# Reshaping a minibinder against a clostridial acetyltransferase

The target was a GNAT family acetyltransferase from Clostridia, or possibly one domain of it.

Target sequence: MSLTETAQLNKMRQTLIDVYLSGYAGMSEYAYTSSQDVWYYLKWLFRRSQGGFFLLLHSQLPRGFISTDPEWRDLDEKRIGEIHELVVTREFQGKGAGSLLLNRGIDFLCSKGHRRIGLWVGIHNYPAIHFYLRRGFRYGPVKGIWQRMYLDLGEITQKPS

Starting minibinder: MDVYIVLPFKEYLRALGGFDFDDDDDDERIFIRIAYNSYRRQNGSDISIEDFVRNYFRYPPPAAV

Co-folded model of the target and the binder:
Amino acid sequence: MSLTETAQLNKMRQTLIDVYLSGYAGMSEYAYTSSQDVWYYLKWLFRRSQGGFFLLLHSQLPRGFISTDPEWRDLDEKRIGEIHELVVTREFQGKGAGSLLLNRGIDFLCSKGHRRIGLWVGIHNYPAIHFYLRRGFRYGPVKGIWQRMYLDLGEITQKPS
Amino acid sequence: MDVYIVLPFKEYLRALGGFDFDDDDDDERIFIRIAYNSYRRQNGSDISIEDFVRNYFRYPPPAAV
Repeated sequence: MSLTETAQLNKMRQTLIDVYLSGYAGMSEYAYTSSQDVWYYLKWLFRRSQGGFFLLLHSQLPRGFISTDPEWRDLDEKRIGEIHELVVTREFQGKGAGSLLLNRGIDFLCSKGHRRIGLWVGIHNYPAIHFYLRRGFRYGPVKGIWQRMYLDLGEITQKPS
Repeated sequence: MDVYIVLPFKEYLRALGGFDFDDDDDDERIFIRIAYNSYRRQNGSDISIEDFVRNYFRYPPPAAV
């Protein structure tokens, strides 16, 4: 890898870490806080997503991302479409960015055949919980400091031919 | 007025320099250790890493939104 390619990768890494840390400002109990831990988390998210990792850009800069997982398993060990992370930088929260990312992630998981989508959200992260409730998610069980939430999309009855 | 653009991360990487950042080395194992240590701090648990891994999809990663 050339020095220029190394510099580009380092800049991209730092940019994504900064988006994550900005989105969790003031809510560190629900987030990794060291840059090294965040970067390993992001790499795990990339690996799990199988193409279901999307960025939101504004003014050509990353302002948020969603990571999905089409091969996750729910608490009952059945396969489920998972949203592992949805984060928007602090300055872009409450401005529609989250909804665009969420819709794109849902569309991806639907394209993989999922009819139920699951996620975990911090049990006291009320803004995020209300965001999901307004968009049709309903409560699942609580485990520790985490609230399970589900979106049910109904039956996919047939494919066109 | 600027607009939002949503795109796959792989397309963003290609626009930056044509790299396909598709990592599949030891990173997953390293992250599982990070998540395990965070889980133990949050819950005060003496669960083994083997039992954490077996049950980790039944319990959330410690930092998931």

None of these binders was made or assayed, so every structure and binding effect below is a prediction.

## 1. D24Y and P60Y

The loop swaps D24Y and P60Y sharply reduced predicted binding. Binder Asp24 had only grazed target Arg47, while Pro60 had rested on target Trp120 and Trp146. The mutant could not be placed reliably, so any crowding by the bulky tyrosines remained conjecture.

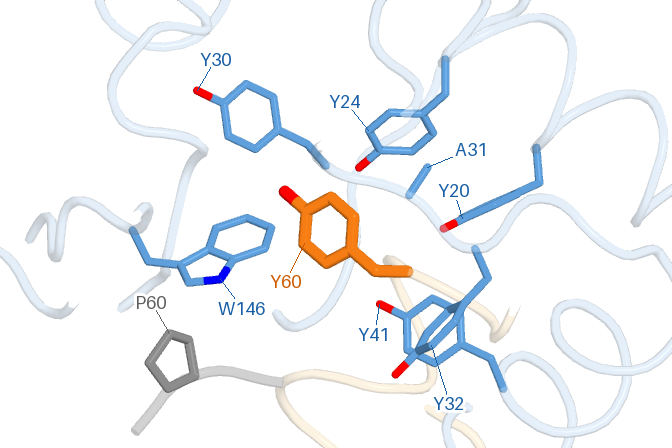
P60Y overlaid on the earlier pose near target Tyr32, Tyr41 and Trp146, with the old side chain gray, the new one orange and target residues blue. These views use one predicted model apiece and draw its polar contacts as dashes; a bond that most other predictions lack is treated as absent in the text.

## 2. F21T, F31Y and P60M

Computed binding fell steeply with F21T, F31Y and P60M. The binder's loop residue Phe21 had covered target Trp39, Lys43 and Phe46, which the small, polar threonine let go, a plausible cost. In the second helix, Tyr31 kept its aromatic neighbors and added a hydrogen bond to target Tyr32. Binder Met60 traded target Trp146 for Lys143.

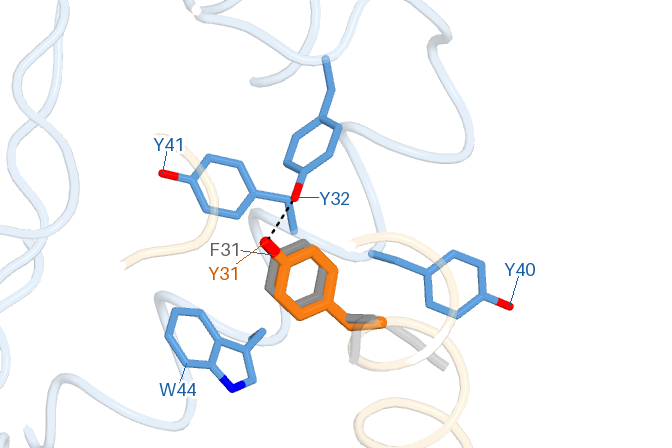
F31Y among target Tyr32, Tyr40, Tyr41 and Trp44.

## 3. V6T, L7S and D23S

V6T, L7S and D23S were expected to reduce affinity greatly, and no dependable pose emerged. On the binder's strand, Val6 had touched target Leu56 and Arg104, and Leu7 had lain against target Leu55 and Leu57. Hydroxyls probably suited this greasy surface poorly. The binder's loop residue Asp23 had made little contact.

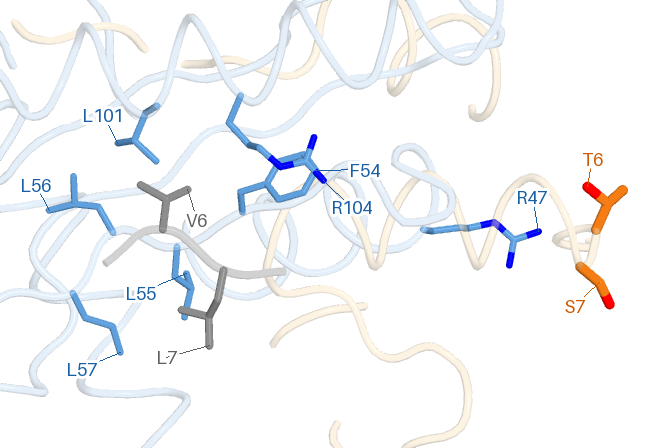
V6T and L7S overlaid on the earlier pose, beside target Leu55, Leu56, Leu57 and Arg104.

## 4. F21I, P60G and A63S

With the loop swaps F21I, P60G and A63S, predicted binding improved. Binder Ile21 still reached target Trp39, Lys43 and Phe46, so a ring seemed unnecessary there. Binder Gly60 largely gave up proline's tryptophan contacts, and Ser63 touched target Tyr41 instead of Tyr32. Glycine may have let the tail settle differently, though no swap was isolated. This mutant became the current lead.

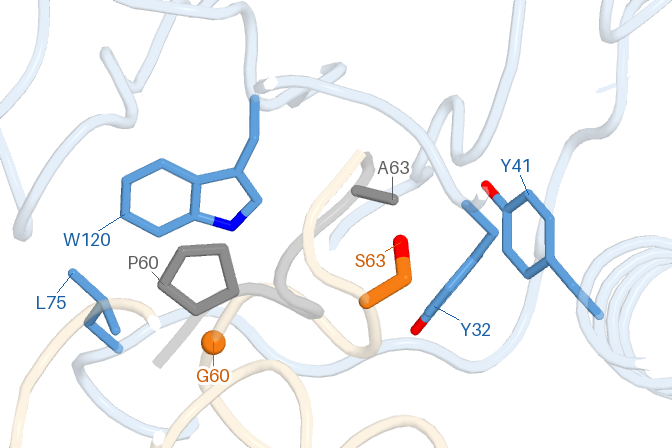
A63S and P60G near target Tyr32, Tyr41, Leu75 and Trp120, with the old binder overlaid on the new pose.

## 5. V6I, L13M and E28K

Combining V6I, L13M and E28K sent computed binding far down, leaving no trustworthy pose. The first two modestly altered nonpolar contacts in the binder's strand and first helix. The third put a positive charge where binder Glu28 had formed a salt bridge with target Arg47, which may have caused repulsion.

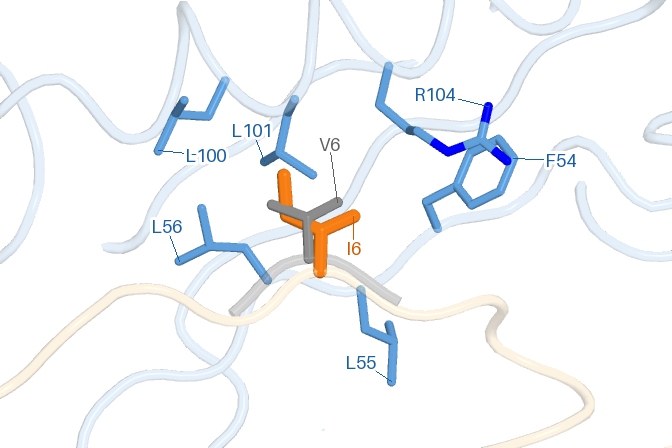
V6I beside target Leu56, Leu100 and Arg104.

## 6. V6L, P8R and F9L

V6L, P8R and F9L greatly reduced predicted binding. Binder Pro8 had sat on target Phe54, and Phe9, opening the first helix, had nestled among target Met12, Leu16, Phe46, Phe53 and Leu55. Leucine might have underfilled that pocket, but the mutant's placement was too uncertain to tell.

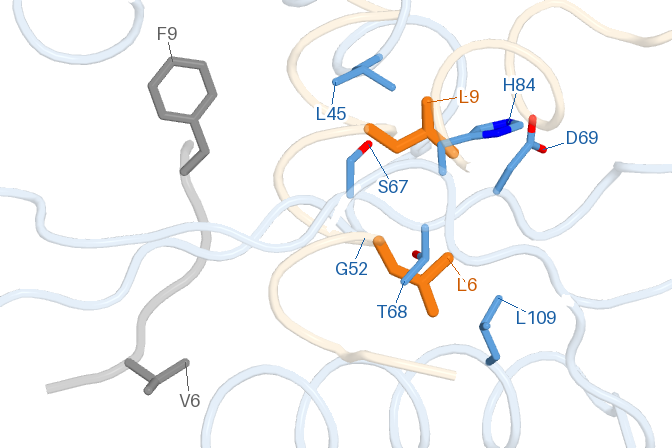
F9L and V6L overlaid on the earlier pose, with target Leu45, Gly52, His84 and Leu109 among the residues drawn.

## 7. G18I and D23L

The loop swaps G18I and D23L were expected to enhance affinity. Binder Gly18 had offered no stable contact, whereas isoleucine reached target Gln8, Leu9 and Met12. Binder Leu23 gave up aspartate's salt bridge to target Arg47 and leaned on Lys43 and Phe46. The added nonpolar burial apparently outweighed the lost charge pair, and both swaps entered the current lead.

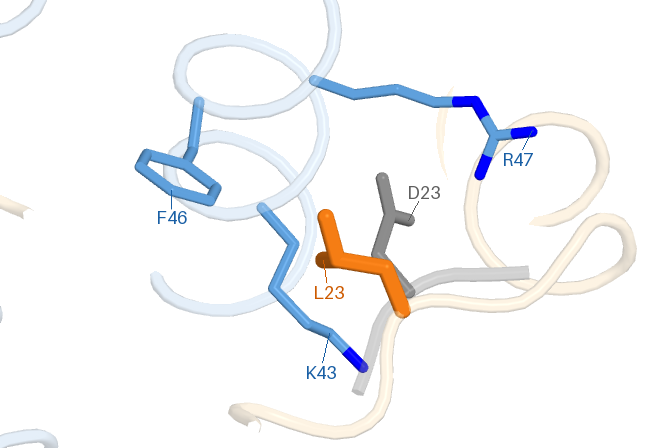
D23L next to target Lys43, Phe46 and Arg47.

## 8. V3E and P61H

Predicted binding was essentially unchanged by V3E and P61H. Near the binder's N-terminus, Glu3 merely brushed target Leu57 and His58, as valine had. In the tail, His61 took over proline's packing against target Trp120 and Trp146. The current lead stayed.

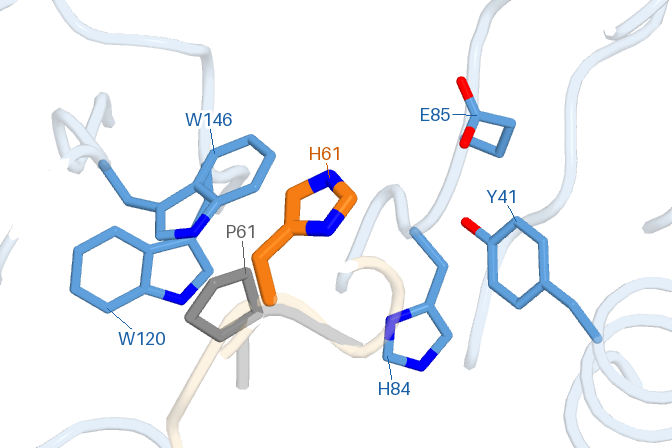
P61H near target Trp120 and Trp146.

## 9. Y4R and P61H

Pairing Y4R with P61H also left computed binding about level, and neither was adopted. Just before the binder's strand, Tyr4 had touched target Leu56, His58, Phe92, Ala97 and Leu100. Arginine retained His58, Leu100 and the hydrogen bond to the target's Lys95 backbone. Its long chain and polar tip seemingly covered enough of tyrosine's role.

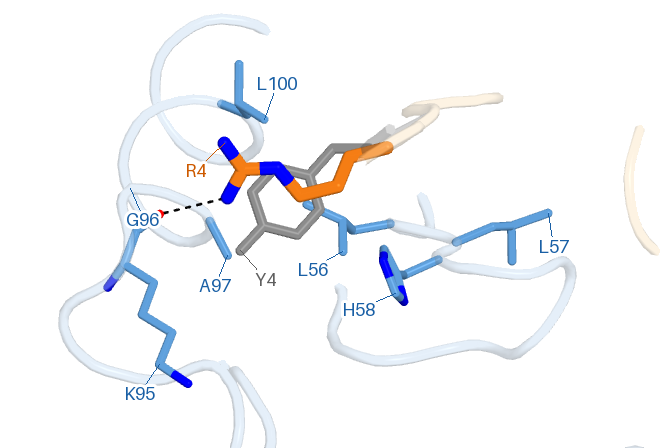
Y4R beside target His58, Lys95 and Leu100.

## 10. Y4N, F9Q and F19I

A large drop in predicted binding followed Y4N, F9Q and F19I. None of the new residues held a lasting contact, and the binder shifted, losing the backbone pairing between its Ile5 and target Leu57. Putting polar amides in place of the well-packed rings at binder positions 4 and 9 probably loosened the strand from both ends.

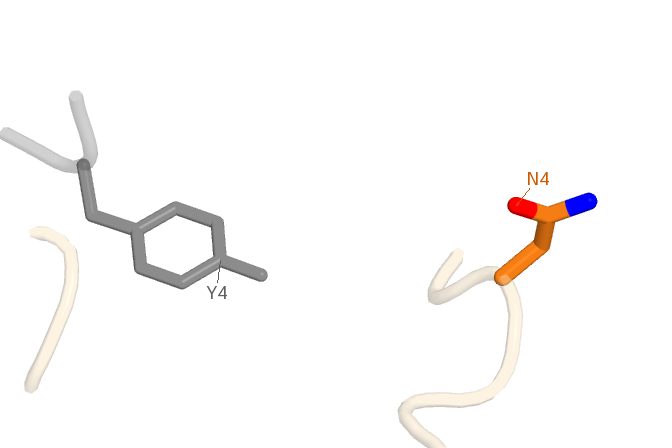
Y4N with the old binder overlaid on the new pose, and no target residue near enough to draw.

## 11. L13V and V65E

L13V with V65E was expected to weaken affinity severely, and gave no credible pose. Binder Leu13 had touched target Met12, and the terminal Val65 had lain on target Tyr30, Ala31 and Tyr32. Valine is shorter than leucine and less suited to helices, while glutamate brought charge to an aromatic patch. Either could have hurt.

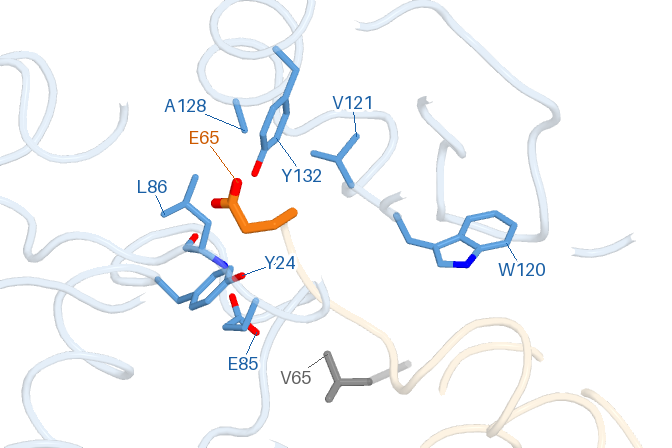
V65E overlaid on the earlier pose, near target Tyr24, Glu85, Leu86 and Trp120.

## 12. V3I and L16I

V3I and L16I made no appreciable difference to computed binding and were not kept. Binder Ile3 remained peripheral, and Ile16, in the first helix, still met target Met12. Both swaps preserved size and nonpolar character fairly well.

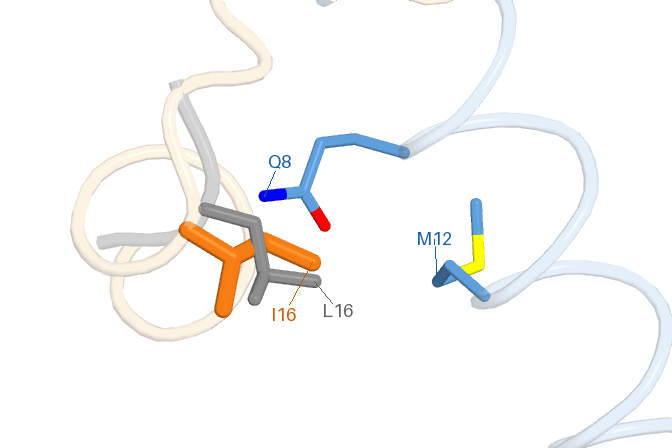
L16I beside target Gln8 and Met12.

## 13. Y4H, I21T and F31Y

Predicted binding was reduced by Y4H, I21T and F31Y. Binder His4 lost target Phe92 and Ala97, along with the Lys95 hydrogen bond that arginine had preserved. Binder Thr21 released target Leu9 and Phe46. Tyr31 again hydrogen-bonded to target Tyr32, but since it always accompanied Thr21, its own effect stayed unknown.

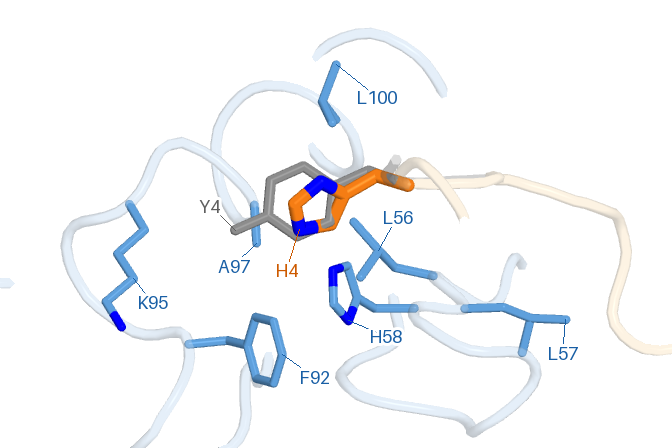
Y4H among target Leu56, His58, Phe92, Lys95 and Leu100.

## 14. I5L, L13E and A64L

Computed binding dropped heavily with I5L, L13E and A64L. On the binder's strand, Leu5 kept the backbone pairing with target Leu57, and in the tail Leu64 gained packing on target Tyr32 and Trp146. Binder Glu13, however, scarcely reached target Met12, and the nearby Leu7 and Phe9 lost packing too, suggesting a disturbed hydrophobic cluster.

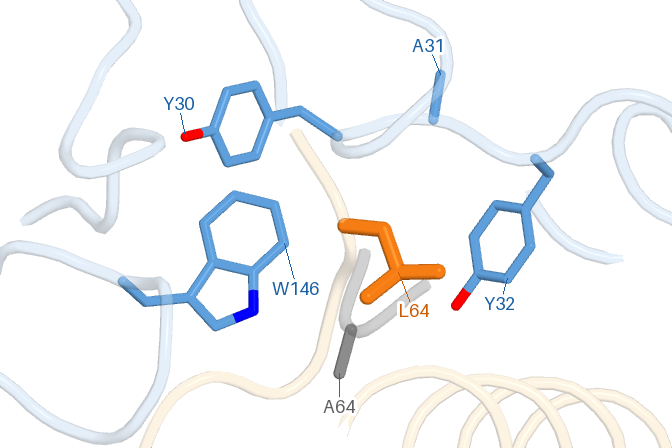
A64L near target Tyr32 and Trp146.

## 15. L13E and Y56D

L13E and Y56D together cut predicted binding sharply. Binder Glu13 lost target Met12, and Asp56, in the third helix, lost tyrosine's packing on target Lys143 without forming a salt bridge. Every mutant replacing Leu13 had fared badly, hinting that leucine's shape mattered, although other swaps always came along.

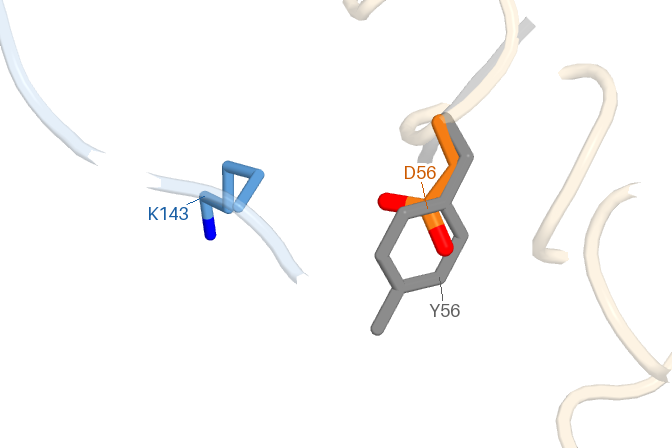
Y56D and target Lys143.

## 16. Y59I, P61H and P62G

The tail swaps Y59I, P61H and P62G raised computed binding. Binder Ile59 surrendered tyrosine's hydrogen bond to target Glu77 and packed among Leu75, Trp120, Lys143 and Trp146. Binder His61 moved to target Tyr41 and Trp44, formerly touched by Pro62, while Gly62 made a backbone hydrogen bond to target Tyr24. Binder Arg58 gained hydrogen bonds to the target's Arg73 and Asp74 backbone.

Mutants carrying P61H had earlier been neutral, so the gain probably depended on the wider rearrangement, perhaps eased by removing rigid prolines. All three swaps joined the current lead.

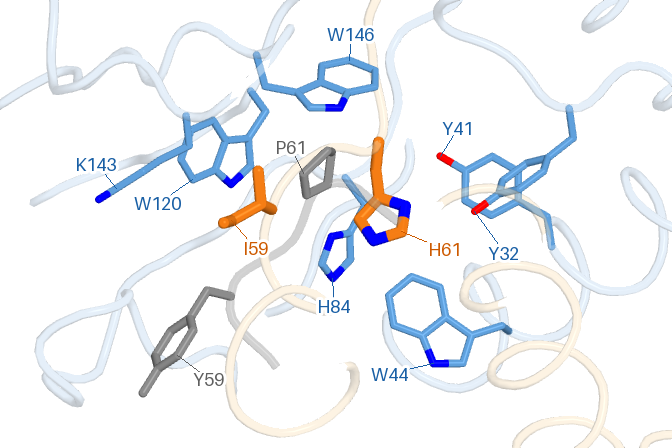
Y59I and P61H near target Tyr41, Trp44, Trp120 and Trp146, with the old binder overlaid on the new pose.

## 17. D2E, L7F and F57T

D2E, L7F and F57T were expected to reduce affinity. Binder Glu2 hydrogen-bonded to target His58, but on the strand Phe7 lost leucine's side-chain packing on target Leu55, and in the tail Thr57 lost phenylalanine's contact with target Trp44. The missing nonpolar contacts likely cost more than the hydrogen bond returned.

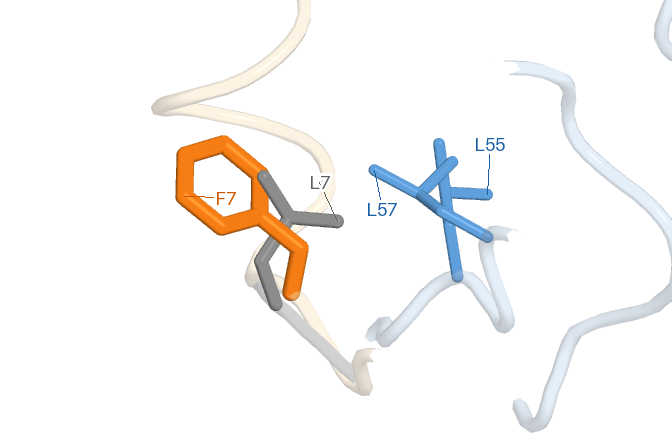
L7F against target Leu55 and Leu57.

## 18. I5D, D22E and D27N

Predicted binding was far lower with I5D, D22E and D27N, and the pose was unresolved. Aspartate is a poor strand former and may have undermined binder position 5's pairing with target Leu57. In the second helix, Asn27 lacked the charge for a salt bridge to target Lys43. The binder's loop residue Asp22 had hardly engaged the target.

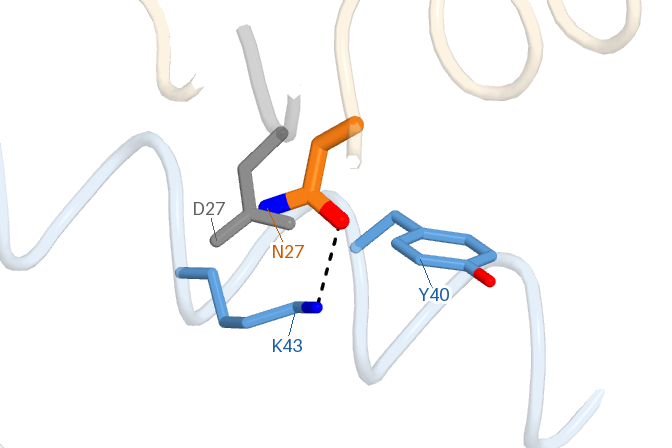
D27N near target Tyr40 and Lys43.

## 19. D24E and A64S

D24E and A64S left predicted binding much as it was, and the current lead stood. Binder Glu24 kept its backbone hydrogen bond to target Arg47. Binder Ser64 kept its backbone pairing with target Leu86 and Val88 and added a hydrogen bond to Gly23. Relying on backbone contacts may explain this tolerance.

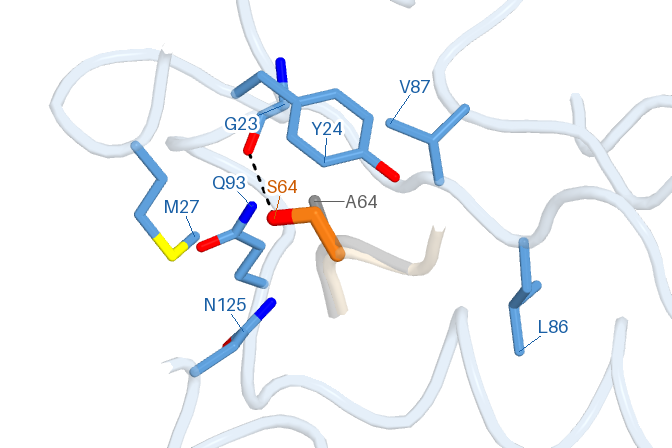
A64S near target Gly23, Tyr24 and Leu86.

## The final design and what the target wants

Mutant 16 was the best overall, with a confidently modelled interface and much better predicted binding than the start. It carried G18I, F21I, D23L, Y59I, P60G, P61H, P62G and A63S.

Final sequence: MDVYIVLPFKEYLRALGIFDIDLDDDDERIFIRIAYNSYRRQNGSDISIEDFVRNYFRIGHGSAV

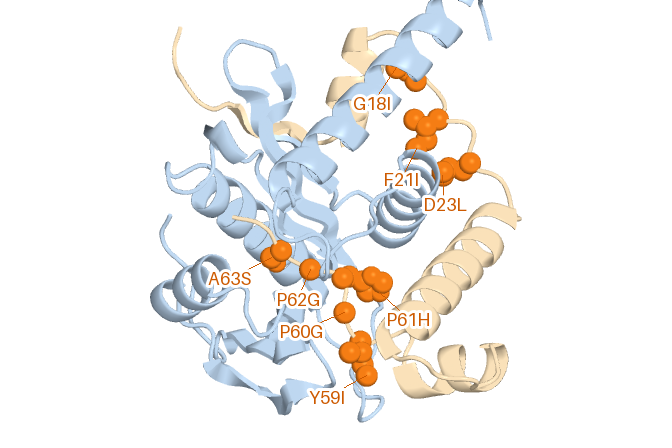
The final complex, with the target pale blue, the binder pale orange and side chains that differ from the start as orange spheres.

The predictions favored a binder strand paired with target Leu55 and Leu57, keeping Ile5, Val6 and Leu7, followed by Phe9 and Leu13 against target Met12. Binder position 4 appeared to need a long side chain, tyrosine or arginine, able to reach the target's Lys95 backbone. Aliphatic residues at binder positions 18, 21 and 23 suited the patch around target Leu9 and Phe46, while binder Phe31 covered target Tyr40 and Trp44, and Asp27 paired with target Lys43.

In the tail, the models preferred Ile59 against target Trp120 and Trp146, glycines at 60 and 62, and small residues at 63 and 64. They disfavored mutants with polar replacements at the binder's nonpolar anchors, threonine at 21 or bulk at 60. Because swaps always came in groups, these preferences remained inferences.